The target is the ubiquinone/menaquinone biosynthesis C-methyltransferase UbiE from Mycobacterium simulans.

Target sequence: MLGRTLAKHNFPYSLDDFETLNHRRYLCPVCGSTDRDRLYKLYIDRFLEPDGLRRVVDFAPTAALTASLRIRGDLQYRTADLMMPGVDDVVDITDMPNYADGAFDFFICSHVLEHVSDDGRALNELYRILAPGGRGIVMTPVTPNGSFDEDPTVTDEGERWRRFAQGDHLRLYDRATLCSRIRQHGFELFTVDQLTFGQEAFSRHGIALGSVLYVVQKPEADSAP

Starting minibinder: MSEIEKRIERVIEFLVGHSEQYDDKEDLILDIVEFLYDYDELSKWIEENPELFIKFLKEIFSR

Modelled complex:
């Protein structure tokens, strides 16, 4: 998937160089879920407890994950995107004035940061809308052994393909830069992988064994003695 | 439609829905075929029903 287009544009990495991608099992023909959808569902089922009503926003949602989350009666679940039809909220993640501070207990931000001009503003807004102690999924293409590259001023799609792996991408993260930018905006950062769920669970769900889920948390409010 | 036909159609619809990630329609079609051929049951159906497969491709590309 995409390997031919990447090669035509002289992209320097292969599909196997992406951290969280099972390109042979990307889409499930039976249920329509992607490998990332299945990974997010594993996390949410285990760690987003049905203890009280949780306010959840899913940015750039997929149909399969939305279907599985909307049926959970313990979630006040909303979808959001800038361009996608049928979402609950039309939202630019870099500036979300219609969402109050601390409005959500959990968010999913999957494959959005590579598209926005200013990922720092996006991360600041994600931090702002999250309640103290709330968590979120922050996922974007990562080449962990590659070099970070970014240029929001590039308009040539061929150059974007060559540098950022897609004609509408503005950056390609390495692991260190993604983690550093997340932490710069006040988040605690957790990586979740096969050690959390077990190798069998990843294999059964078609998730590449080297996959890493980036989970962020807004610190709890502290009280001084 | 049979369960296998639904799976075939779902893969085609998904990849066609991401057609902006391809600058060449032939590459998109090759990726669709290669993806489907990674599943023995789906590839067997295509080999047994090539004209219906072509019809699915044409129908979905015309949407």
């Amino acid at each position: 998937m995409l390997g031919r287009t990447l090669a035509k544009h002289n992209f320097p990495y292969s599909l196997d160089d992406f951290e969280t991608l099972n390109h042979r099992r990307y889409l499930c023909p039976v249920c329509g879920s992607t490998d990332r959808d299945r990974l997010y569902k594993l996390y949410i089922d285990r760690f987003l407890e049905p203890d009280g009503l949780r306010r959840v926003v899913d940015f750039a949602p997929t149909a399969a994950l939305t279907a599985s989350l909307r049926i959970r009666g313990d979630l006040q679940y909303r979808t959001a995107d800038l361009m996608m039809p049928g979402v609950d909220d039309v939202v630019d993640i870099t500036d979300m004035p219609n969402y109050a501070d601390g409005a959500f207990d959990f968010f999913i931000c999957s494959h959005v940061l590579e598209h926005v001009s200013d990922d720092g503003r996006a991360l600041n807004e994600l931090y702002r809308i999250l309640a103290p102690g709330g968590r979120g999924i922050v996922m974007t293409p990562v080449t962990p052994n590659g070099s970070f590259d970014e240029d929001p001023t590039v308009t040539d799609e061929g150059e974007r393909w060559r540098r950022f792996a897609q004609g509408d991408h503005l950056r390609l993260y390495d692991r260190a830069t993604l983690c550093s930018r997340i932490r710069q905006h006040g988040f605690e950062l957790f990586t979740v992988d096969q050690l959390t769920f077990g190798q069998e669970a990843f294999s059964r769900h078609g998730i590449a064994l080297g996959s890493v889920l980036y989970v962020v948390q807004k610190p709890e409010a502290d009280s001084a003695p | 439609m049979s369960e296998i036909e639904k799976r075939i159609e779902r893969v085609i619809e998904f990849l066609v829905g991401h057609s902006e990630q391809y600058d060449d329609k032939e590459d998109l079609i090759l990726d669709i075929v290669e993806f489907l051929y990674d599943y023995d049951e789906l590839s067997k159906w295509i080999e047994e029903n090539p004209e219906l497969f072509i019809k699915f491709l044409k129908e979905i590309f015309s949407r």

Every structure and outcome here is a computer prediction, not a laboratory measurement.

Does R7E/L30A make this a better binder?

Result: No, it is predicted to be worse. In the starting binder, Arg7 on helix 1 rests against the target's Pro29 and Val30, while Leu30 on helix 2 lies against the target's Arg4. The variant reverses one charge and shortens the leucine. It has no reliable modelled placement, so either swap could be responsible.

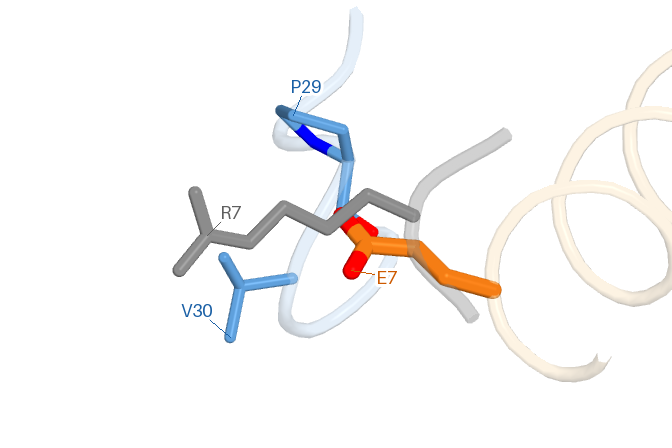
R7E near the target's Pro29 and Val30, with the old side chain gray, the new one orange and target residues blue. Dashes in these pictures mark polar contacts in a single prediction; the text follows the consensus of the predictions, so the two can differ.

Would ordering D24N/E34R give me a better binder than I have now?

Result: No, expect a worse one. The binder's loop residue Asp24 only grazes the target's Lys8, but Glu34 on helix 2 forms a salt bridge with the target's Arg4. An arginine there would plausibly repel that partner, though the swaps come together and the variant's position is uncertain.

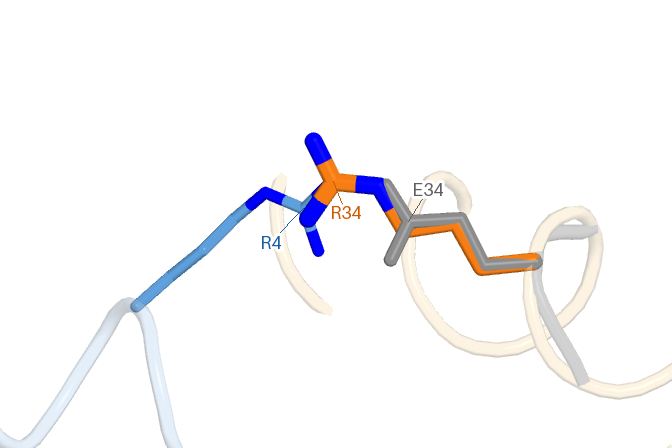
E34R beside the target's Arg4, with the variant overlaid on the earlier pose.

Does Q21L damage binding to the target?

Result: It doesn't; predicted binding improves. Gln21, at the end of the binder's first helix, touches the target's Leu2, Trp161 and Gln166 and hydrogen bonds to Gln166. Leucine gives up that bond but keeps the same neighbors, and its backbone bonds to the target's Thr5. A greasy side chain probably suits the leucine and tryptophan better. This becomes the best design so far.

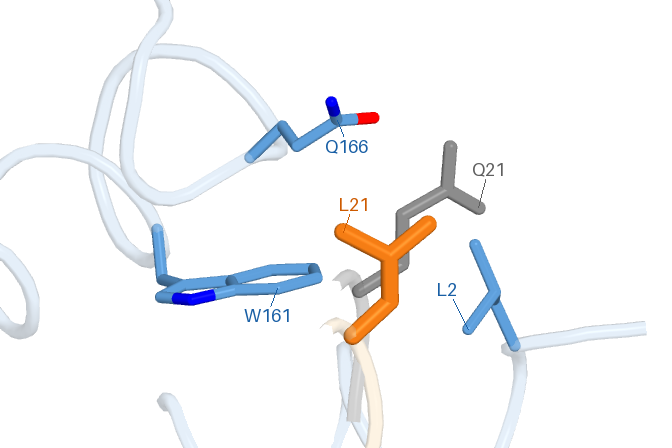
Q21L among the target's Leu2, Trp161 and Gln166.

Does the R7L variant bind less well than the best design so far?

Result: Yes, far less well in the prediction. Leucine looks like a natural replacement for the binder's Arg7 beside the target's nonpolar Pro29 and Val30, yet no dependable pose emerges. The contacts don't explain why.

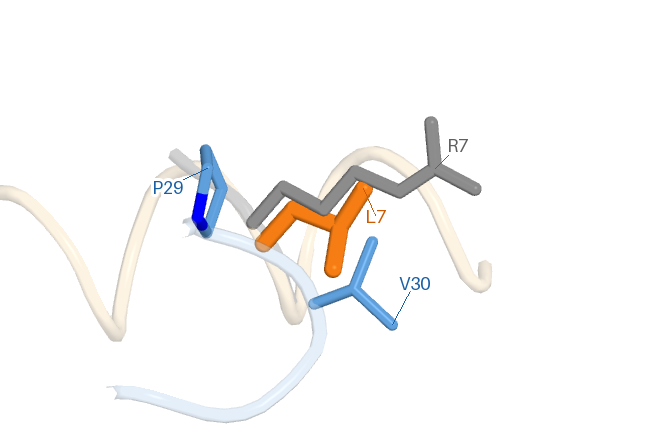
R7L near the target's Pro29 and Val30.

Is binding preserved, improved or reduced following E34D?

Result: Preserved, as modelled. The binder's shorter Asp34 still forms the salt bridge with the target's Arg4, suggesting that charge matters more than reach here. Leu21 loses its backbone bond to the target's Thr5 at no apparent cost. With nothing gained, Glu34 stays.

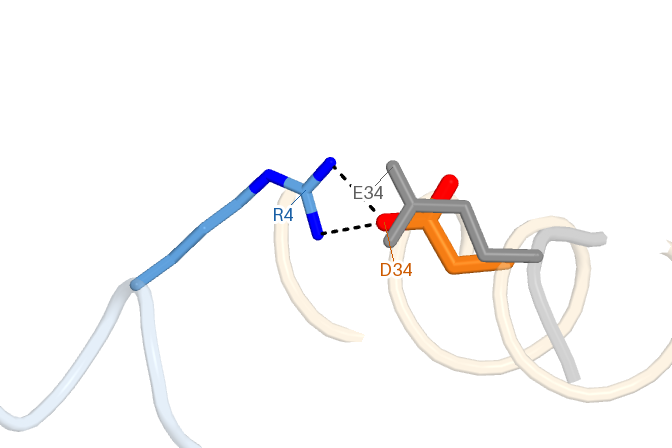
E34D beside the target's Arg4.

Does R7Q/Y39F make a better binder?

Result: Yes, it is predicted to. The binder's Gln7 keeps arginine's contacts with the target's Pro29 and Val30. Phe39, in the loop after helix 2, sits against the target's Arg25 and Pro29 just as tyrosine did. Shedding a charge or a hydroxyl may make these surfaces easier to bury, but the contacts don't say which helps. Both swaps carry forward.

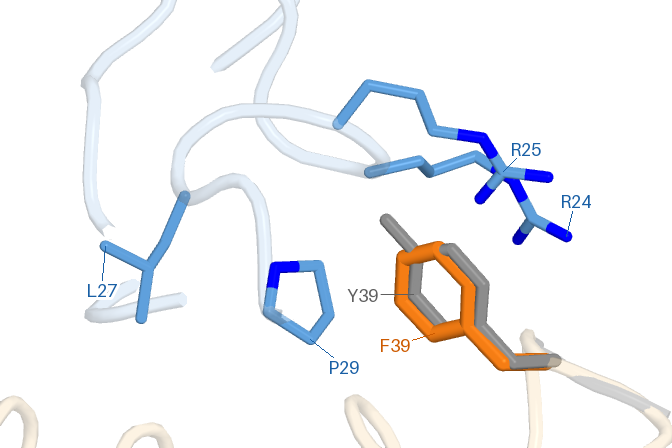
Y39F with the target's Arg24, Arg25, Leu27 and Pro29.

Would ordering L21V/D24Q get me a better binder?

Result: No, a much worse one is expected. The binder's smaller Val21 still touches the target's Leu2 and Trp161 but no longer reaches Gln166. Asp24, by now salt-bridged to the target's Lys8, becomes a glutamine with no lasting contact. The binder's Tyr22, Asp23 and Asp31 lose contacts too, suggesting that this whole region loosens.

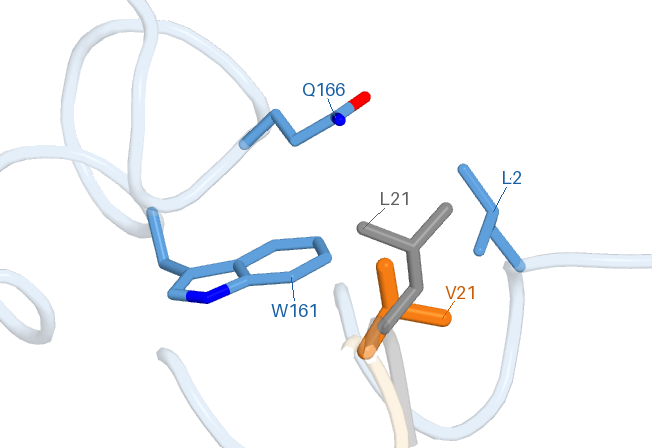
L21V with the target's Leu2, Trp161 and Gln166.

Does L21W/F39L damage binding?

Result: It does; computed binding suffers. The binder's Trp21, perhaps too bulky for leucine's spot, leaves the target's Trp161 and Gln166 and lies against Met1, Leu2 and Tyr26. Leu39 keeps the target's Pro29 but loses Arg25, as does the binder's Asp38. Either disruption could account for the decline.

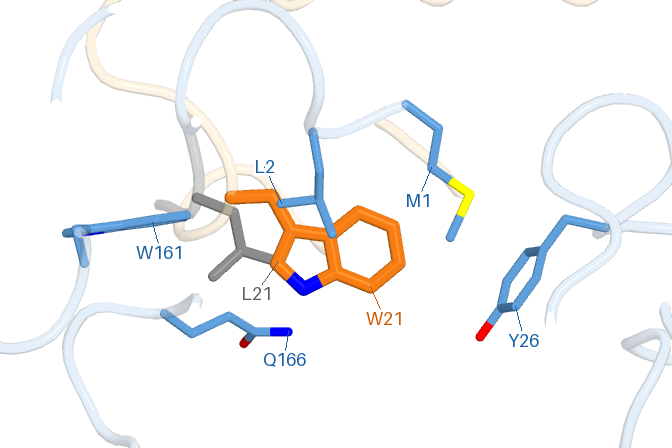
L21W with the target's Met1, Leu2, Tyr26, Trp161 and Gln166.

Does the D23F variant bind less well than the best design so far?

Result: No, it is predicted to bind about as well. In the binder's first loop, Asp23 hydrogen bonds to the target's His9. Phenylalanine instead lies against Thr5, Lys8 and His9, and takes over the backbone bond to Thr5 from the binder's Leu21. Gains and losses seem to cancel, and the swap is not kept.

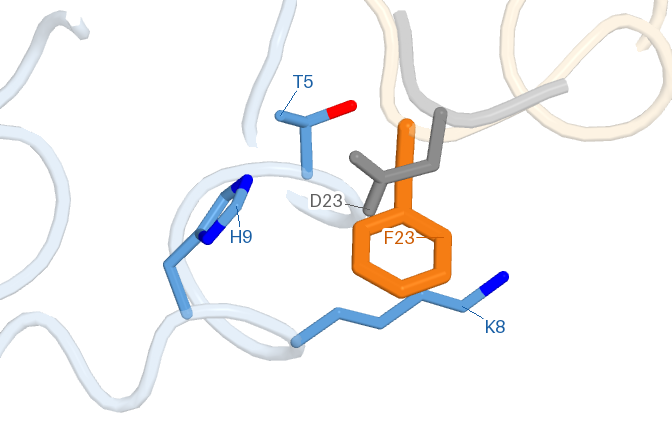
D23F with the target's Thr5, Lys8 and His9.

Is binding preserved, improved or reduced following S19K/D38N?

Result: Improved, in the model. Position 19 on the binder's first helix has no persistent contact before or after. At the end of helix 2, Asp38 forms salt bridges with the target's Arg24 and Arg25, whereas Asn38 rests on Arg24 and hydrogen bonds to its backbone. That bond may be worth more than the charge pairing, though Lys19 could contribute indirectly. Both swaps join the best design so far.

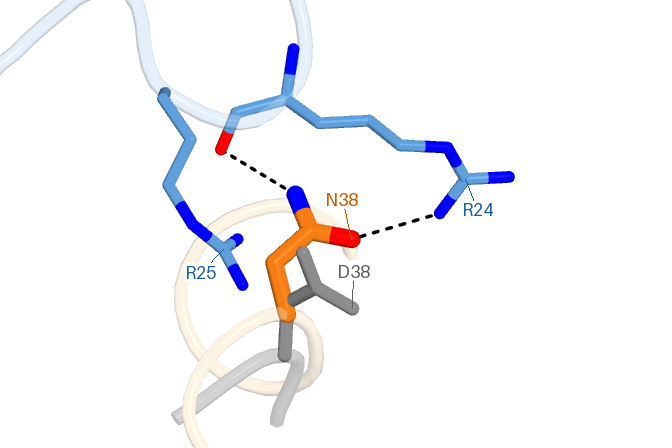
D38N beside the target's Arg24 and Arg25.

Does L15F/L21F make this a better binder?

Result: No, the prediction is essentially unchanged. The binder's Phe15, on helix 1, touches the target's Met1 as leucine did. Phe21 keeps Leu2, Trp161 and Gln166 as its target partners and bonds to Thr5 through its backbone. The rings appear to fit without adding anything, so both leucines stay.

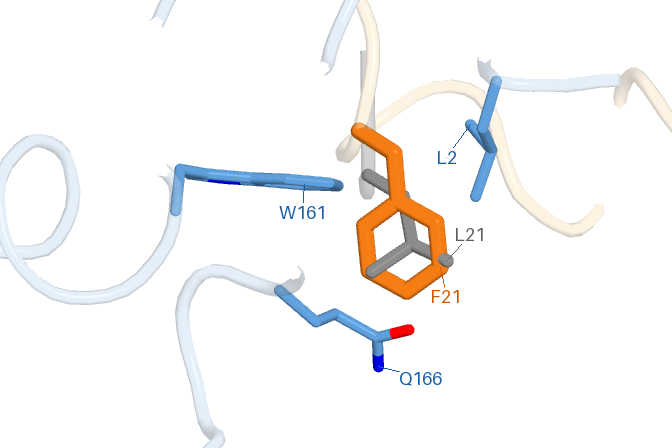
L21F among the target's Leu2, Trp161 and Gln166.

Would ordering K25E/F39Y give me a better binder?

Result: No, the computed outcome is worse. Position 25 on the binder's second helix holds no regular contact with either charge. Tyr39 keeps the target's Arg25 and Pro29 and even adds a hydrogen bond to Leu27's backbone, so the contacts don't explain the drop. It fits a preference for phenylalanine, but the charge reversal could also be the cause.

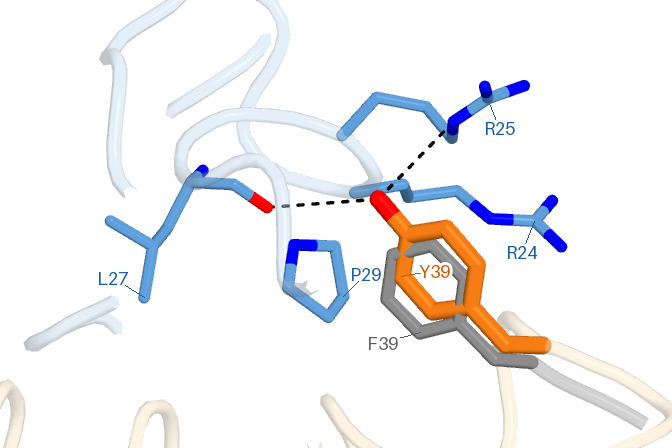
F39Y with the target's Arg24, Arg25, Leu27 and Pro29.

Does L21P/Y22G damage binding?

Result: It does; predicted binding suffers badly. The binder's Leu21 and Tyr22 both cover the target's Leu2, and neither replacement stays in touch with the target. Proline and glycine probably also reshape the turn out of helix 1. The binder's Asp23, Asp24 and Asp27 lose their bonds to the target's His9 or Lys8, and new contacts from the binder's Arg10 and Glu20 don't compensate.

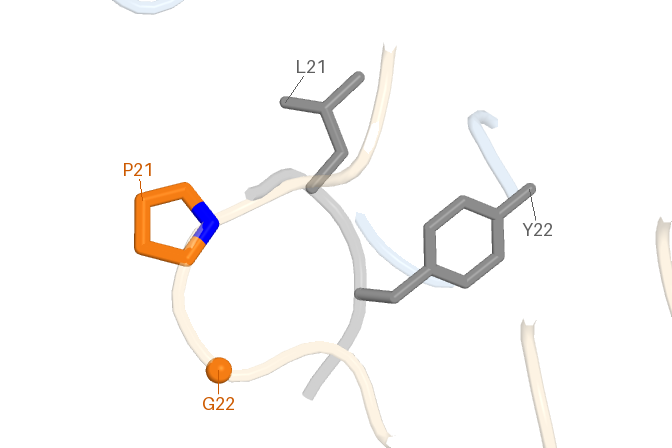
L21P/Y22G with the old binder overlaid on the new pose and no target residue near enough to draw.

Does the Y22M/D24Y variant bind less well than the best design so far?

Result: Yes, far less well by prediction. The binder's loop gives up the ring that rests on the target's Leu2 and the acid that pairs with the target's Lys8. Either loss might matter, but the variant cannot be placed with confidence.

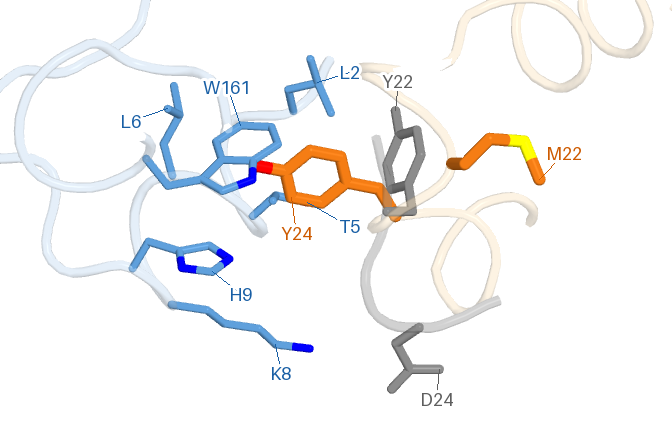
Y22M/D24Y overlaid on the earlier pose, near target residues including Leu2, Lys8 and Trp161.

Is binding preserved, improved or reduced following F14D/N38Q?

Result: Sharply reduced in the model, with no trustworthy pose. Phe14 on the binder's first helix lies against the target's Tyr26 and Leu27, where a small charged aspartate would probably be costly to bury. The longer Gln38 might also miss asparagine's bond to the target's Arg24 backbone.

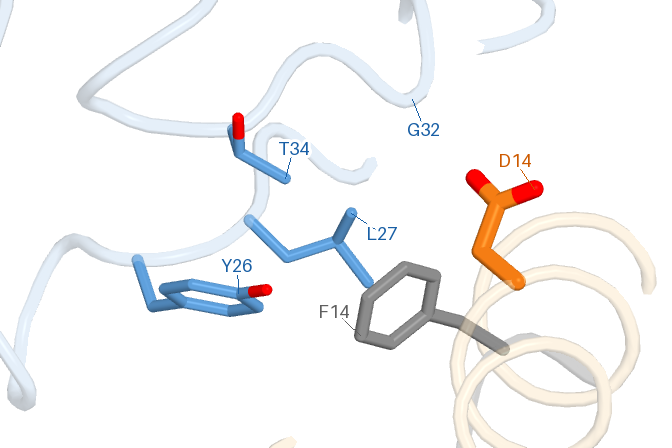
F14D near the target's Tyr26, Leu27, Gly32 and Thr34.

Does E34I/F35Y make a better binder?

Result: No, a far worse one is predicted, and its placement is unresolved. On the binder's second helix, Ile34 cannot form a salt bridge with the target's Arg4. Tyr35 adds a hydroxyl to a ring that sits against the target's Arg24 and Leu27. Lost charge and crowding are both plausible causes.

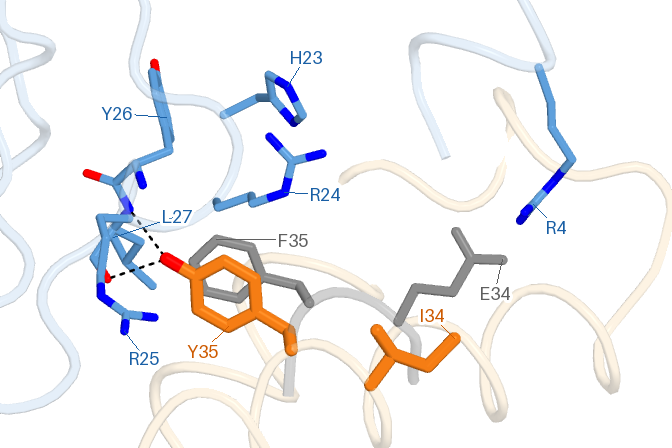
E34I/F35Y with target residues including Arg4, Arg24 and Leu27.

Would ordering D24E/N38Y give me a better binder than I have now?

Result: No, expect a much worse one. The binder's Glu24 retains the charge that paired with the target's Lys8 but is longer. Tyr38 puts a large ring where a small amide met the target's Arg24 backbone. The ring is the more drastic change, but with no convincing pose, blame is a guess.

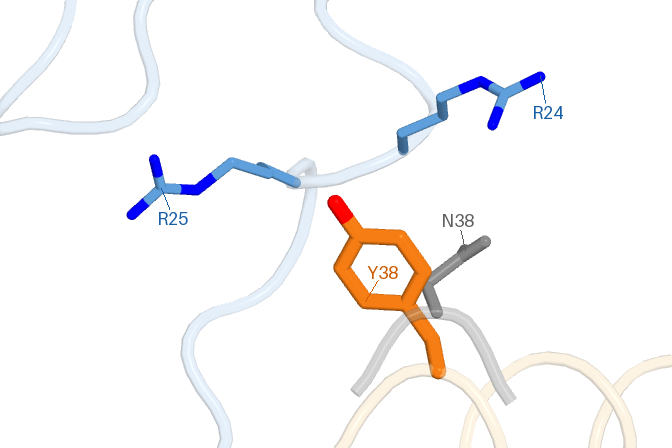
N38Y near the target's Arg24 and Arg25.

Does F14Y/D23L damage binding?

Result: It doesn't; modelled binding improves. The binder's Tyr14 keeps the target's Tyr26 and Leu27 and also reaches Thr34. Leu23 trades a hydrogen bond to the target's His9 for packing against Arg4, Thr5 and Lys8. The binder's salt bridges to Lys8 disappear, while its Asp31 bonds to the target's Met1 backbone and its Phe35 gains the target's Tyr26. Broader packing may outweigh the losses, though neither swap is tested alone. Both are kept.

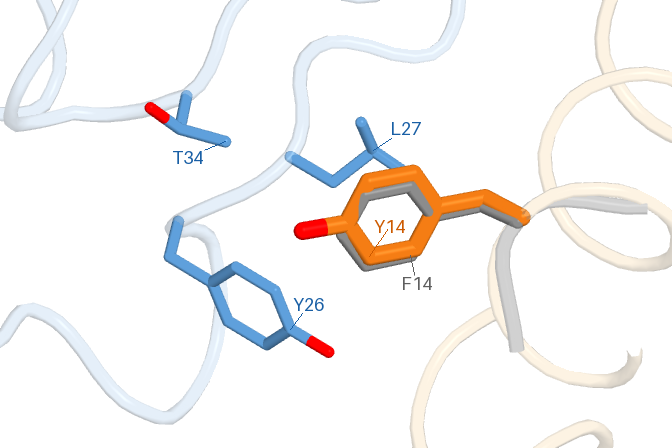
F14Y with the target's Tyr26, Leu27 and Thr34.

That last variant is the best overall. It carries R7Q/F14Y/S19K/Q21L/D23L/D38N/Y39F, has a confidently modelled interface and is predicted to bind far better than the starting design.

Final sequence: MSEIEKQIERVIEYLVGHKELYLDKEDLILDIVEFLYNFDELSKWIEENPELFIKFLKEIFSR

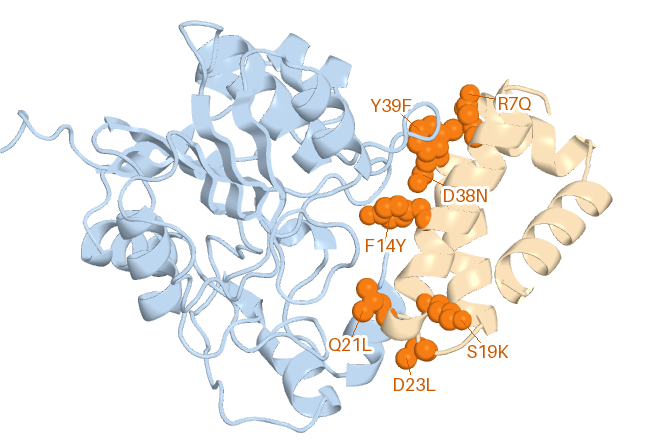
The final complex, with the target pale blue, the binder pale orange and side chains that differ from the start as orange spheres.

So what does this target want? Along its loop from Arg24 to Thr34, the predictions favor aromatic rings at binder positions 14, 35 and 39, ideally tyrosine at 14 and phenylalanine at the other two. They favor asparagine at 38 for the Arg24 backbone and glutamine at 7 beside Pro29 and Val30, where the binder's Arg10 also bonds to the backbone.

Around the target's N-terminus and Trp161, they favor a medium-sized hydrophobic residue at binder position 21, with leucine the clearest single gain and phenylalanine tolerated. Tyrosine at 22 and leucine at 23 extend that packing, and an acid of either length at 34 meets the target's Arg4.

The predictions argue against leucine at binder position 7. More tentatively, because these swaps come in pairs, they discourage valine, tryptophan or proline at 21, a charge at 14, larger residues at 38, losing the acid at 34 and replacing Asp24.